A tryptophan sits on a helix of the target, one turn from a tyrosine and next door to a glutamate, with strands and loops completing the surface around it. The protein is a calcium/calmodulin-dependent protein kinase II association-domain-containing protein, and its partner here is a 63-residue minibinder. All structures and binding outcomes below are computed, not measured.

Target sequence: MKAHLFLASLFVFTVLFSSCNSETKKPIALVQNQSLNRELVLEVMQKHLEAISKRDLETLESTLSPEGNMQLILPGTEIIEKTSGFMDYHREWFKSNNWTLKSEILNSDVGEIMASVVVESIYKEPERDGKPYFNRMHVSYVLKKTTGKWFVIKDHMASVEKSTYSE

Starting binder: MSPAARAKLAEYEAKGVTLNDEQKEKFEAAVDAGDDDKAKALAIVFHKFNSGSPFLGDFFLDD

Modelled complex:
């Protein structure tokens, strides 16, 4: 009996707050679409990052646009503009097993058809020329919704802190 | 044929970075297929990989 009265009071409070705030700011369908889009974008982004950390080329490719557009910006070289070049780079890189990559999503901005996600990625090699090497980076990703699914279409990375040779 | 892709490869070779046999085969296959974008991308990718850390291009120290 006491538990029923307590639960009924909680439901009444919830209804009153909902009534006070609703009506004219945003339609329920728009709010639900924004929340769903964000969930899907973060899911794709996490899958992409885990695929790199695990050297999983098949999963990595599955997160890229079937239209073949994936821009890769690497330090000190030309932009690679196509999925095939992006995959060729990772295929060559994944042949080496002397490194680890750990990534964390820092923030995201998600629209109806485009999204931006910022990631911190920490690249480490246990040994490079007799010393440990690391590079802590911020990586900006762009995702695009195509035929109801989200895909990664651009990246750009910048070092925040890294090992140096000129000690 | 892709003059741009071959020019990019020649530029990298002049800097002392050459492709191994497998990389050359892939590059030439793209050229033979007339896929200029892929041939250029392969030249960039293989140069990046052969010059240092392929993901974190920190070995591109200025001279």
């Amino acid at each position: 009996m006491k538990a029923h009265l307590f639960l009924a009071s909680l439901f009444v409070f919830t209804v009153l707050f909902s009534s006070c705030n609703s009506e004219t700011k945003k339609p329920i369908a728009l709010v639900q679409n924004q929340s769903l889009n964000r969930e899907l974008v973060l899911e794709v982004m996490q899958k992409h990052l885990e695929a790199i950390s695990k050297r999983d080329l098949e999963t990595l490719e599955s997160t890229l646009s079937p239209e073949g557009n994936m821009q890769l910006i690497l330090p000190g070289t030309e932009i690679i503009e196509k999925t095939s070049g992006f995959m060729d780079y990772h295929r060559e890189w994944f042949k080496s097993n002397n490194w680890t990559l750990k990534s964390e999503i820092l923030n995201s901005d998600v629209g109806e058809i485009m999204a931006s996600v910022v990631v911190e990625s920490i690249y480490k090699e246990p040994e490079r020329d007799g010393k440990p090497y690391f590079n802590r980076m911020h990586v900006s990703y762009v995702l695009k919704k195509t035929t109801g699914k989200w895909f990664v279409i651009k990246d750009h990375m910048a070092s925040v802190e890294k090992s140096t040779y000129s000690e | 044929m892709s003059p741009a892709a071959r020019a990019k490869l020649a530029e990298y070779e002049a800097k002392g970075v050459t492709l191994n046999d497998e990389q050359k085969e892939k590059f030439e296959a793209a050229v033979d297929a007339g896929d200029d974008d892929k041939a250029k991308a392969l030249a960039i990718v293989f140069h990046k990989f052969n010059s240092g850390s392929p993901f974190l291009g920190d070995f591109f120290l200025d001279d």

Each candidate is made from the best design so far, called the parent, and substitutions always refer to the binder.

The first candidate combines K26R in helix 2 with I44H in helix 3. K26 forms a salt bridge with target E92, while I44 rests against target E78 and I80. The predicted effect on affinity is detrimental. The model cannot place this binder reliably, so contacts offer no explanation, and the parent stays.

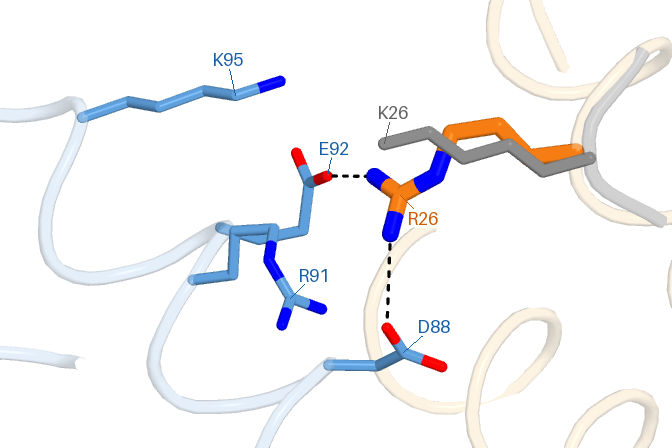
K26R near target E92 and K95, with the old side chain gray, the new one orange and target residues blue. Only one of the repeated predictions is pictured each time, with dashes for its possible hydrogen bonds; the text follows the consensus of the predictions, so the two can differ.

Next come F49K in helix 3 and L56F in the following loop. F49 touches target E92 and W93, and L56 touches target Y123 and M137. The modeled complex suggests much tighter binding, and this becomes the parent. K49 pairs with E92, while F56 spreads across a largely hydrophobic target patch including W93, L101, Y123, M137 and M157. The binder also shifts, bringing its K15 to target E78 and its D37 to target I80 and E81. Charge pairing and fuller packing could both contribute.

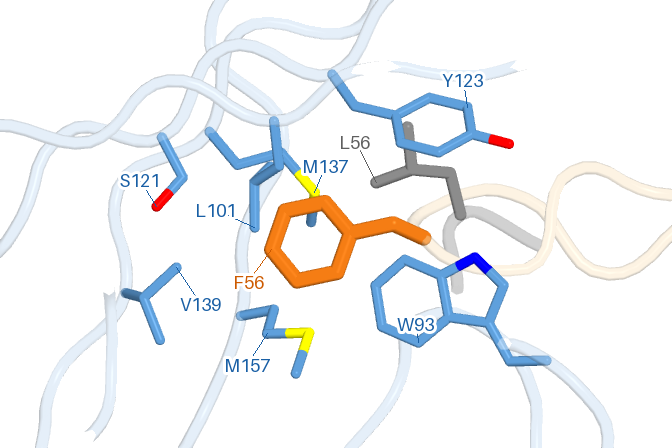
L56F among target W93, L101, Y123, M137 and M157.

K15E reverses a helix 1 charge that pairs with target E78, and L42H replaces a helix 3 leucine lying against target D88. If these go ahead, the parent is expected to remain the better binder by far. No dependable complex emerges. Repulsion from E78 or a poor fit for histidine could be responsible.

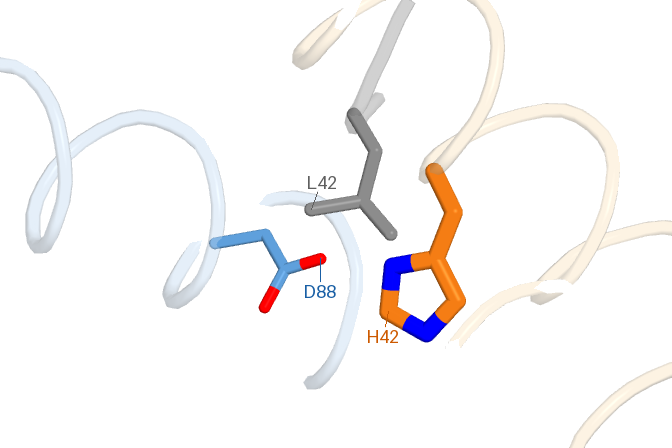
L42H beside target D88.

V45W enlarges a helix 3 valine nestled against target Y89 and E92. With this substitution, the binder ends up binding far worse in the prediction. Its placement is uncertain, but tryptophan is probably too bulky for a spot where two helices meet.

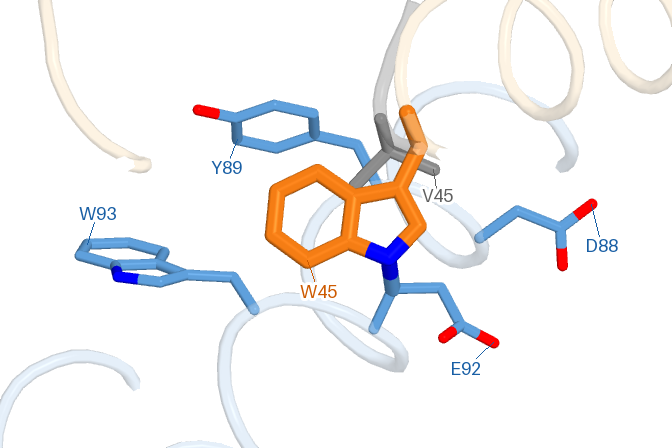
V45W near target Y89, E92 and W93.

L42A and F59V trim two side chains: the leucine beside target D88 and a loop phenylalanine touching target T77. In this variant, predicted recognition of the target is far poorer. The model finds no convincing arrangement. Lost packing is a plausible cause, though this pair alone cannot show where it matters.

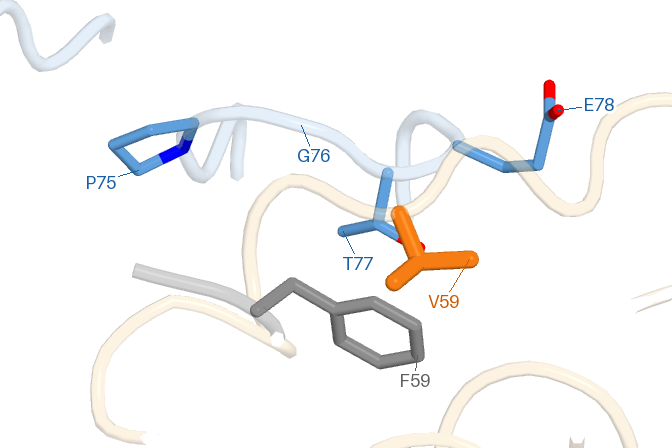
F59V near target P75 through E78, with the variant laid onto the parent's pose.

F59S changes only that loop phenylalanine, the neighbor of target T77. Essentially no effect on affinity is expected, and the parent keeps F59. Serine just grazes target P75, G76 and T77. The ring appears dispensable, which casts suspicion on L42A in the previous candidate.

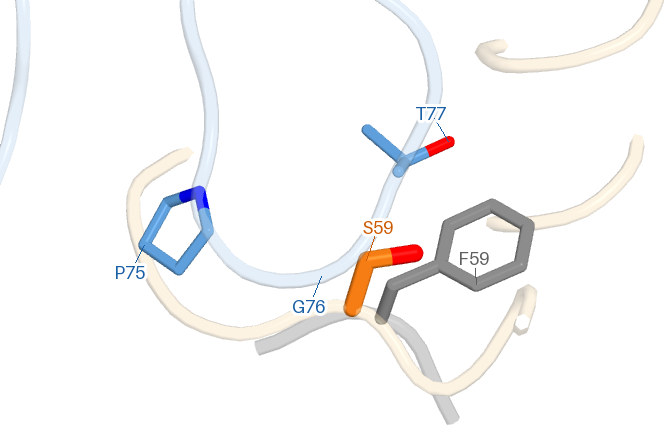
F59S beside target P75, G76 and T77.

D37F and F46E both fall in helix 3. D37 hydrogen-bonds to the target backbone at E81 and K82, and F46 leans on target E92. Modeling suggests that the pair greatly loosens binding, and it yields no trustworthy structure. A phenylalanine side chain cannot make hydrogen bonds, and a glutamate at 46 may repel E92.

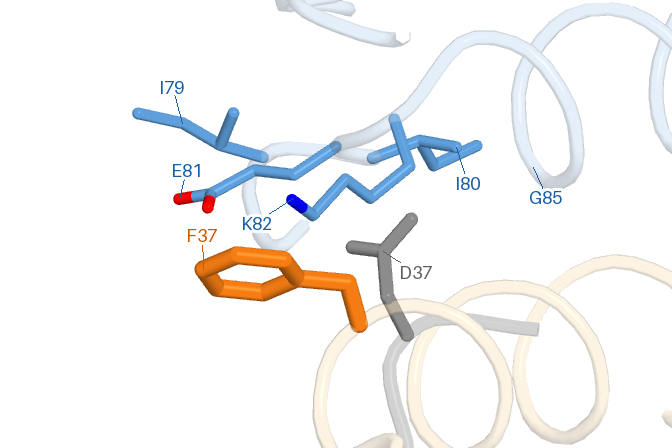
D37F near target I80, E81 and K82.

P54F replaces a loop proline that contacts target Y123, R128 and Y133. If it goes ahead, the parent is predicted to stay the better binder. F54 settles against target L74 and P75 instead, and the binder shifts, costing its D37 the contacts with target I80 and E81. Proline's rigid ring may help hold the loop in a suitable shape.

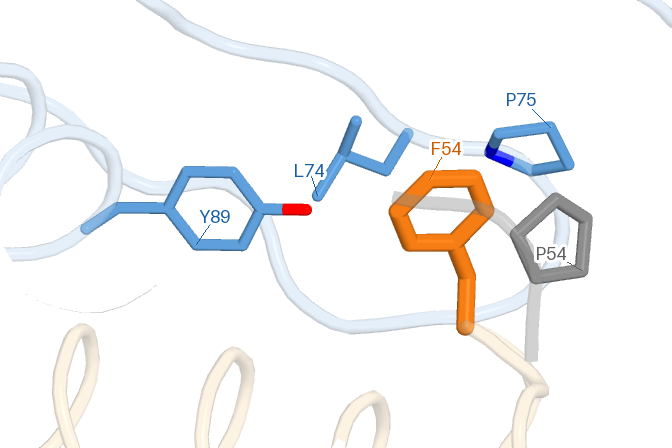
P54F near target L74, P75 and Y89, with the old binder laid onto the new pose.

K38R and K48V exchange two helix 3 lysines. K38 makes a salt bridge with target D88, and K48 hydrogen-bonds to target Y89. As for this pair, the binder ends up with far weaker computed binding. In a shifted pose, R38 keeps the bridge but approaches the target's positive R91, while V48 hardly reaches Y89. Repulsion and the lost hydrogen bond are both plausible costs.

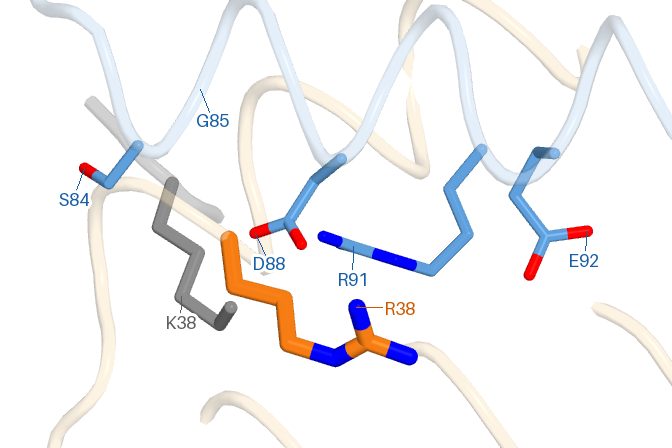
K38R near target D88 and R91.

K38S puts a small polar residue in place of the lysine bridging to target D88. In this variant, predicted recognition is far better, making it the new parent. Serine hydrogen-bonds to D88, and the gain comes even though binder K15 loses its bridge to target E78. A short side chain may suit this close approach better than a long, flexible cation near target R91. A salt bridge is not automatically the best way to meet an acid.

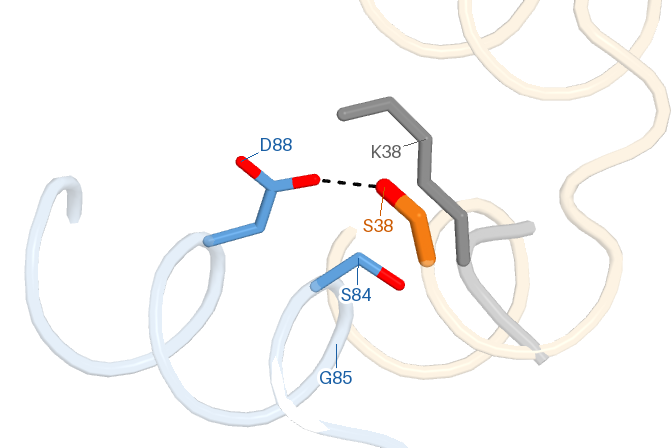
K38S beside target S84, G85 and D88.

S38T adds a methyl group to the serine bonded to target D88, while V45Q replaces the valine against target Y89 and E92. The computed effect on affinity is strongly detrimental. With no reliable complex, the cause is a guess: threonine may crowd its neighbors, or glutamine may bury a polar group without a partner.

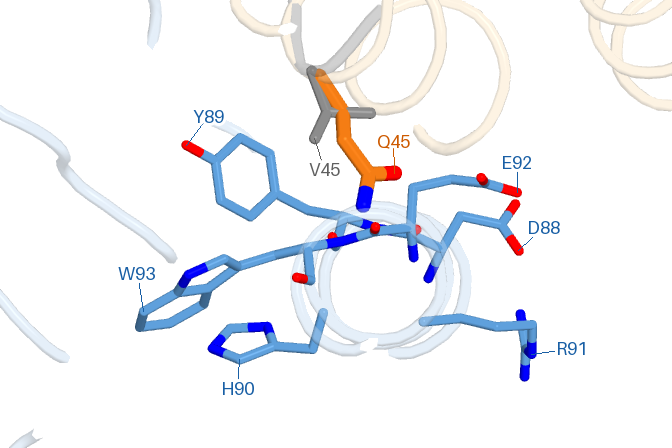
V45Q near target Y89, E92 and W93, with the variant laid onto the parent's pose.

V45I lengthens that same valine, and F56L restores the starting leucine where phenylalanine now touches target L74, W93, Y123, M137 and M157. The modeled complex suggests tighter binding, and both substitutions are carried forward. I45 reaches target W93 while keeping Y89 and E92, and L56 covers much the same patch as before. Binder F55 also gains a contact with target W99. Isoleucine may fill a small gap, although its contribution is not isolated.

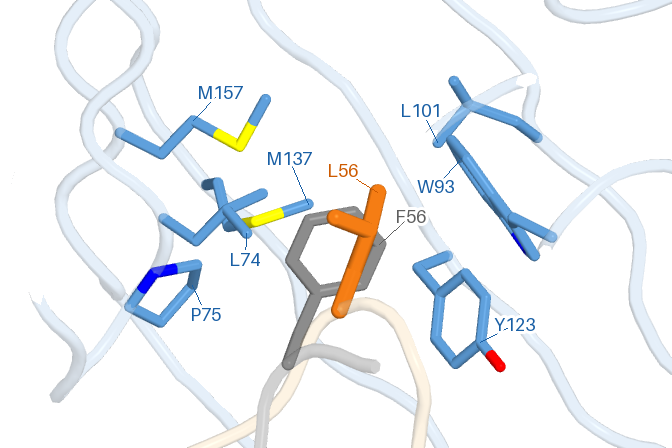
F56L among target W93, L101, Y123, M137 and M157.

K26Y replaces the lysine paired with target E92, and D37E lengthens the aspartate bonded to the backbone of target E81 and K82. If these go ahead, the parent is expected to bind far better than the candidate. Y26 merely brushes target K95, while E37 keeps the backbone bond to E81 alone and lies near that residue's negative charge. The missing E92 salt bridge may be the larger cost.

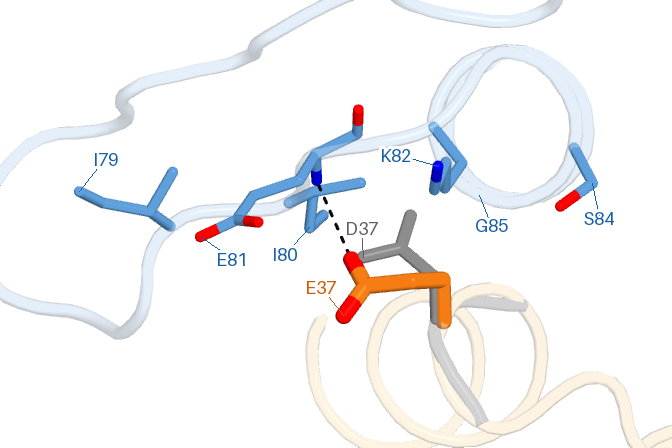
D37E near target I80, E81 and K82.

D37A shortens that backbone-bonding aspartate, and D58N neutralizes a loop residue paired with target K162. Here the binder is predicted to end up binding about as well as before, so the parent stays. A37 still touches target K82, and N58 still touches K162. The lost hydrogen bonds and salt bridge apparently add little on balance, perhaps because water competes for them.

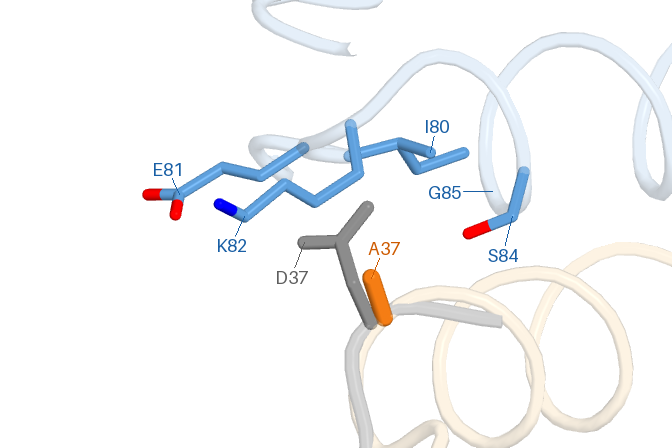
D37A beside target I80, E81 and K82.

L42P replaces the leucine against target D88, and K49M replaces a lysine that engages both the side chain and backbone of target E92. In this variant, modeled recognition is far poorer, with no credible bound arrangement. Proline probably disrupts helix 3, and methionine cannot supply lysine's charge.

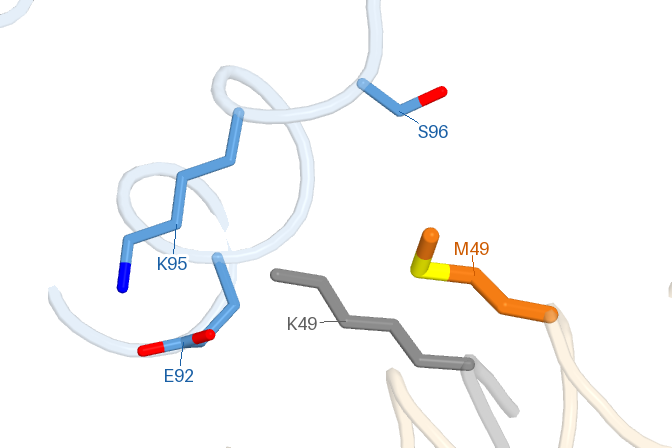
K49M near target E92, K95 and S96.

I45W and F46K alter adjacent helix 3 residues: I45 touches target Y89, E92 and W93, and F46 touches E92. The predicted effect on affinity is strongly detrimental. The binder's position is unresolved, but the result echoes V45W and again suggests crowding. Losing the F46 ring may add to the damage.

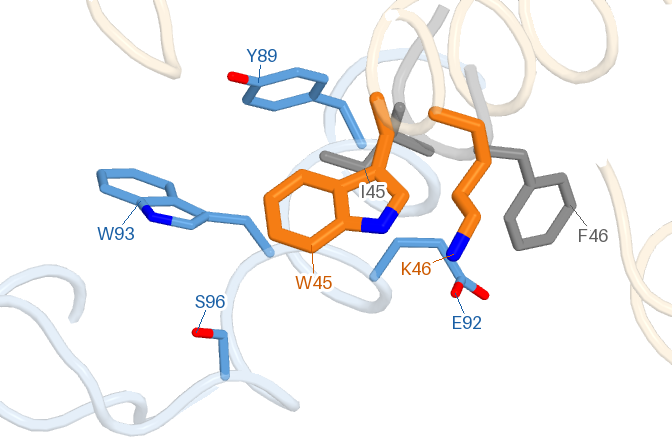
I45W and F46K near target Y89, E92, W93 and S96.

The best design overall carries K38S, V45I and F49K, with position 56 back at leucine, and is predicted to bind far better than the start.

Final binder: MSPAARAKLAEYEAKGVTLNDEQKEKFEAAVDAGDDDSAKALAIIFHKKNSGSPFLGDFFLDD

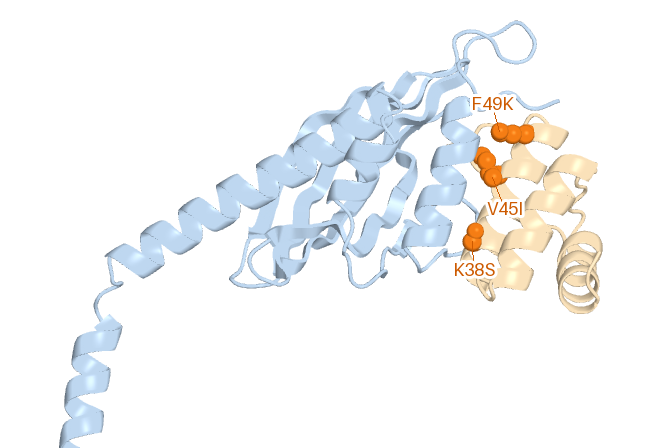
The whole final complex, with the target pale blue, the binder pale orange and side chains that differ from the start as orange spheres.

Against this target, the predictions favor a helix that follows the target's D88, Y89, E92 and W93, then a loop that covers the neighboring hydrophobic patch. On the binder's helix, the clearest preference is serine at 38, a small hydrogen-bond partner for D88. Paired substitutions support isoleucine at 45, lysines at 26 and 49 to meet E92, and keeping L42, F46 and K48. In the binder's loop, the models favor proline at 54, with F55 and a hydrophobic residue at 56 against target W93 and Y123.

Binder positions 37, 58 and 59 look more forgiving, tolerating alanine, asparagine and serine respectively. The predictions argue against tryptophan at 45 and phenylalanine at 54. More tentatively, they also discourage a polar residue at 45, proline within helix 3, and removing positive charge or adding negative charge beside the target's E92.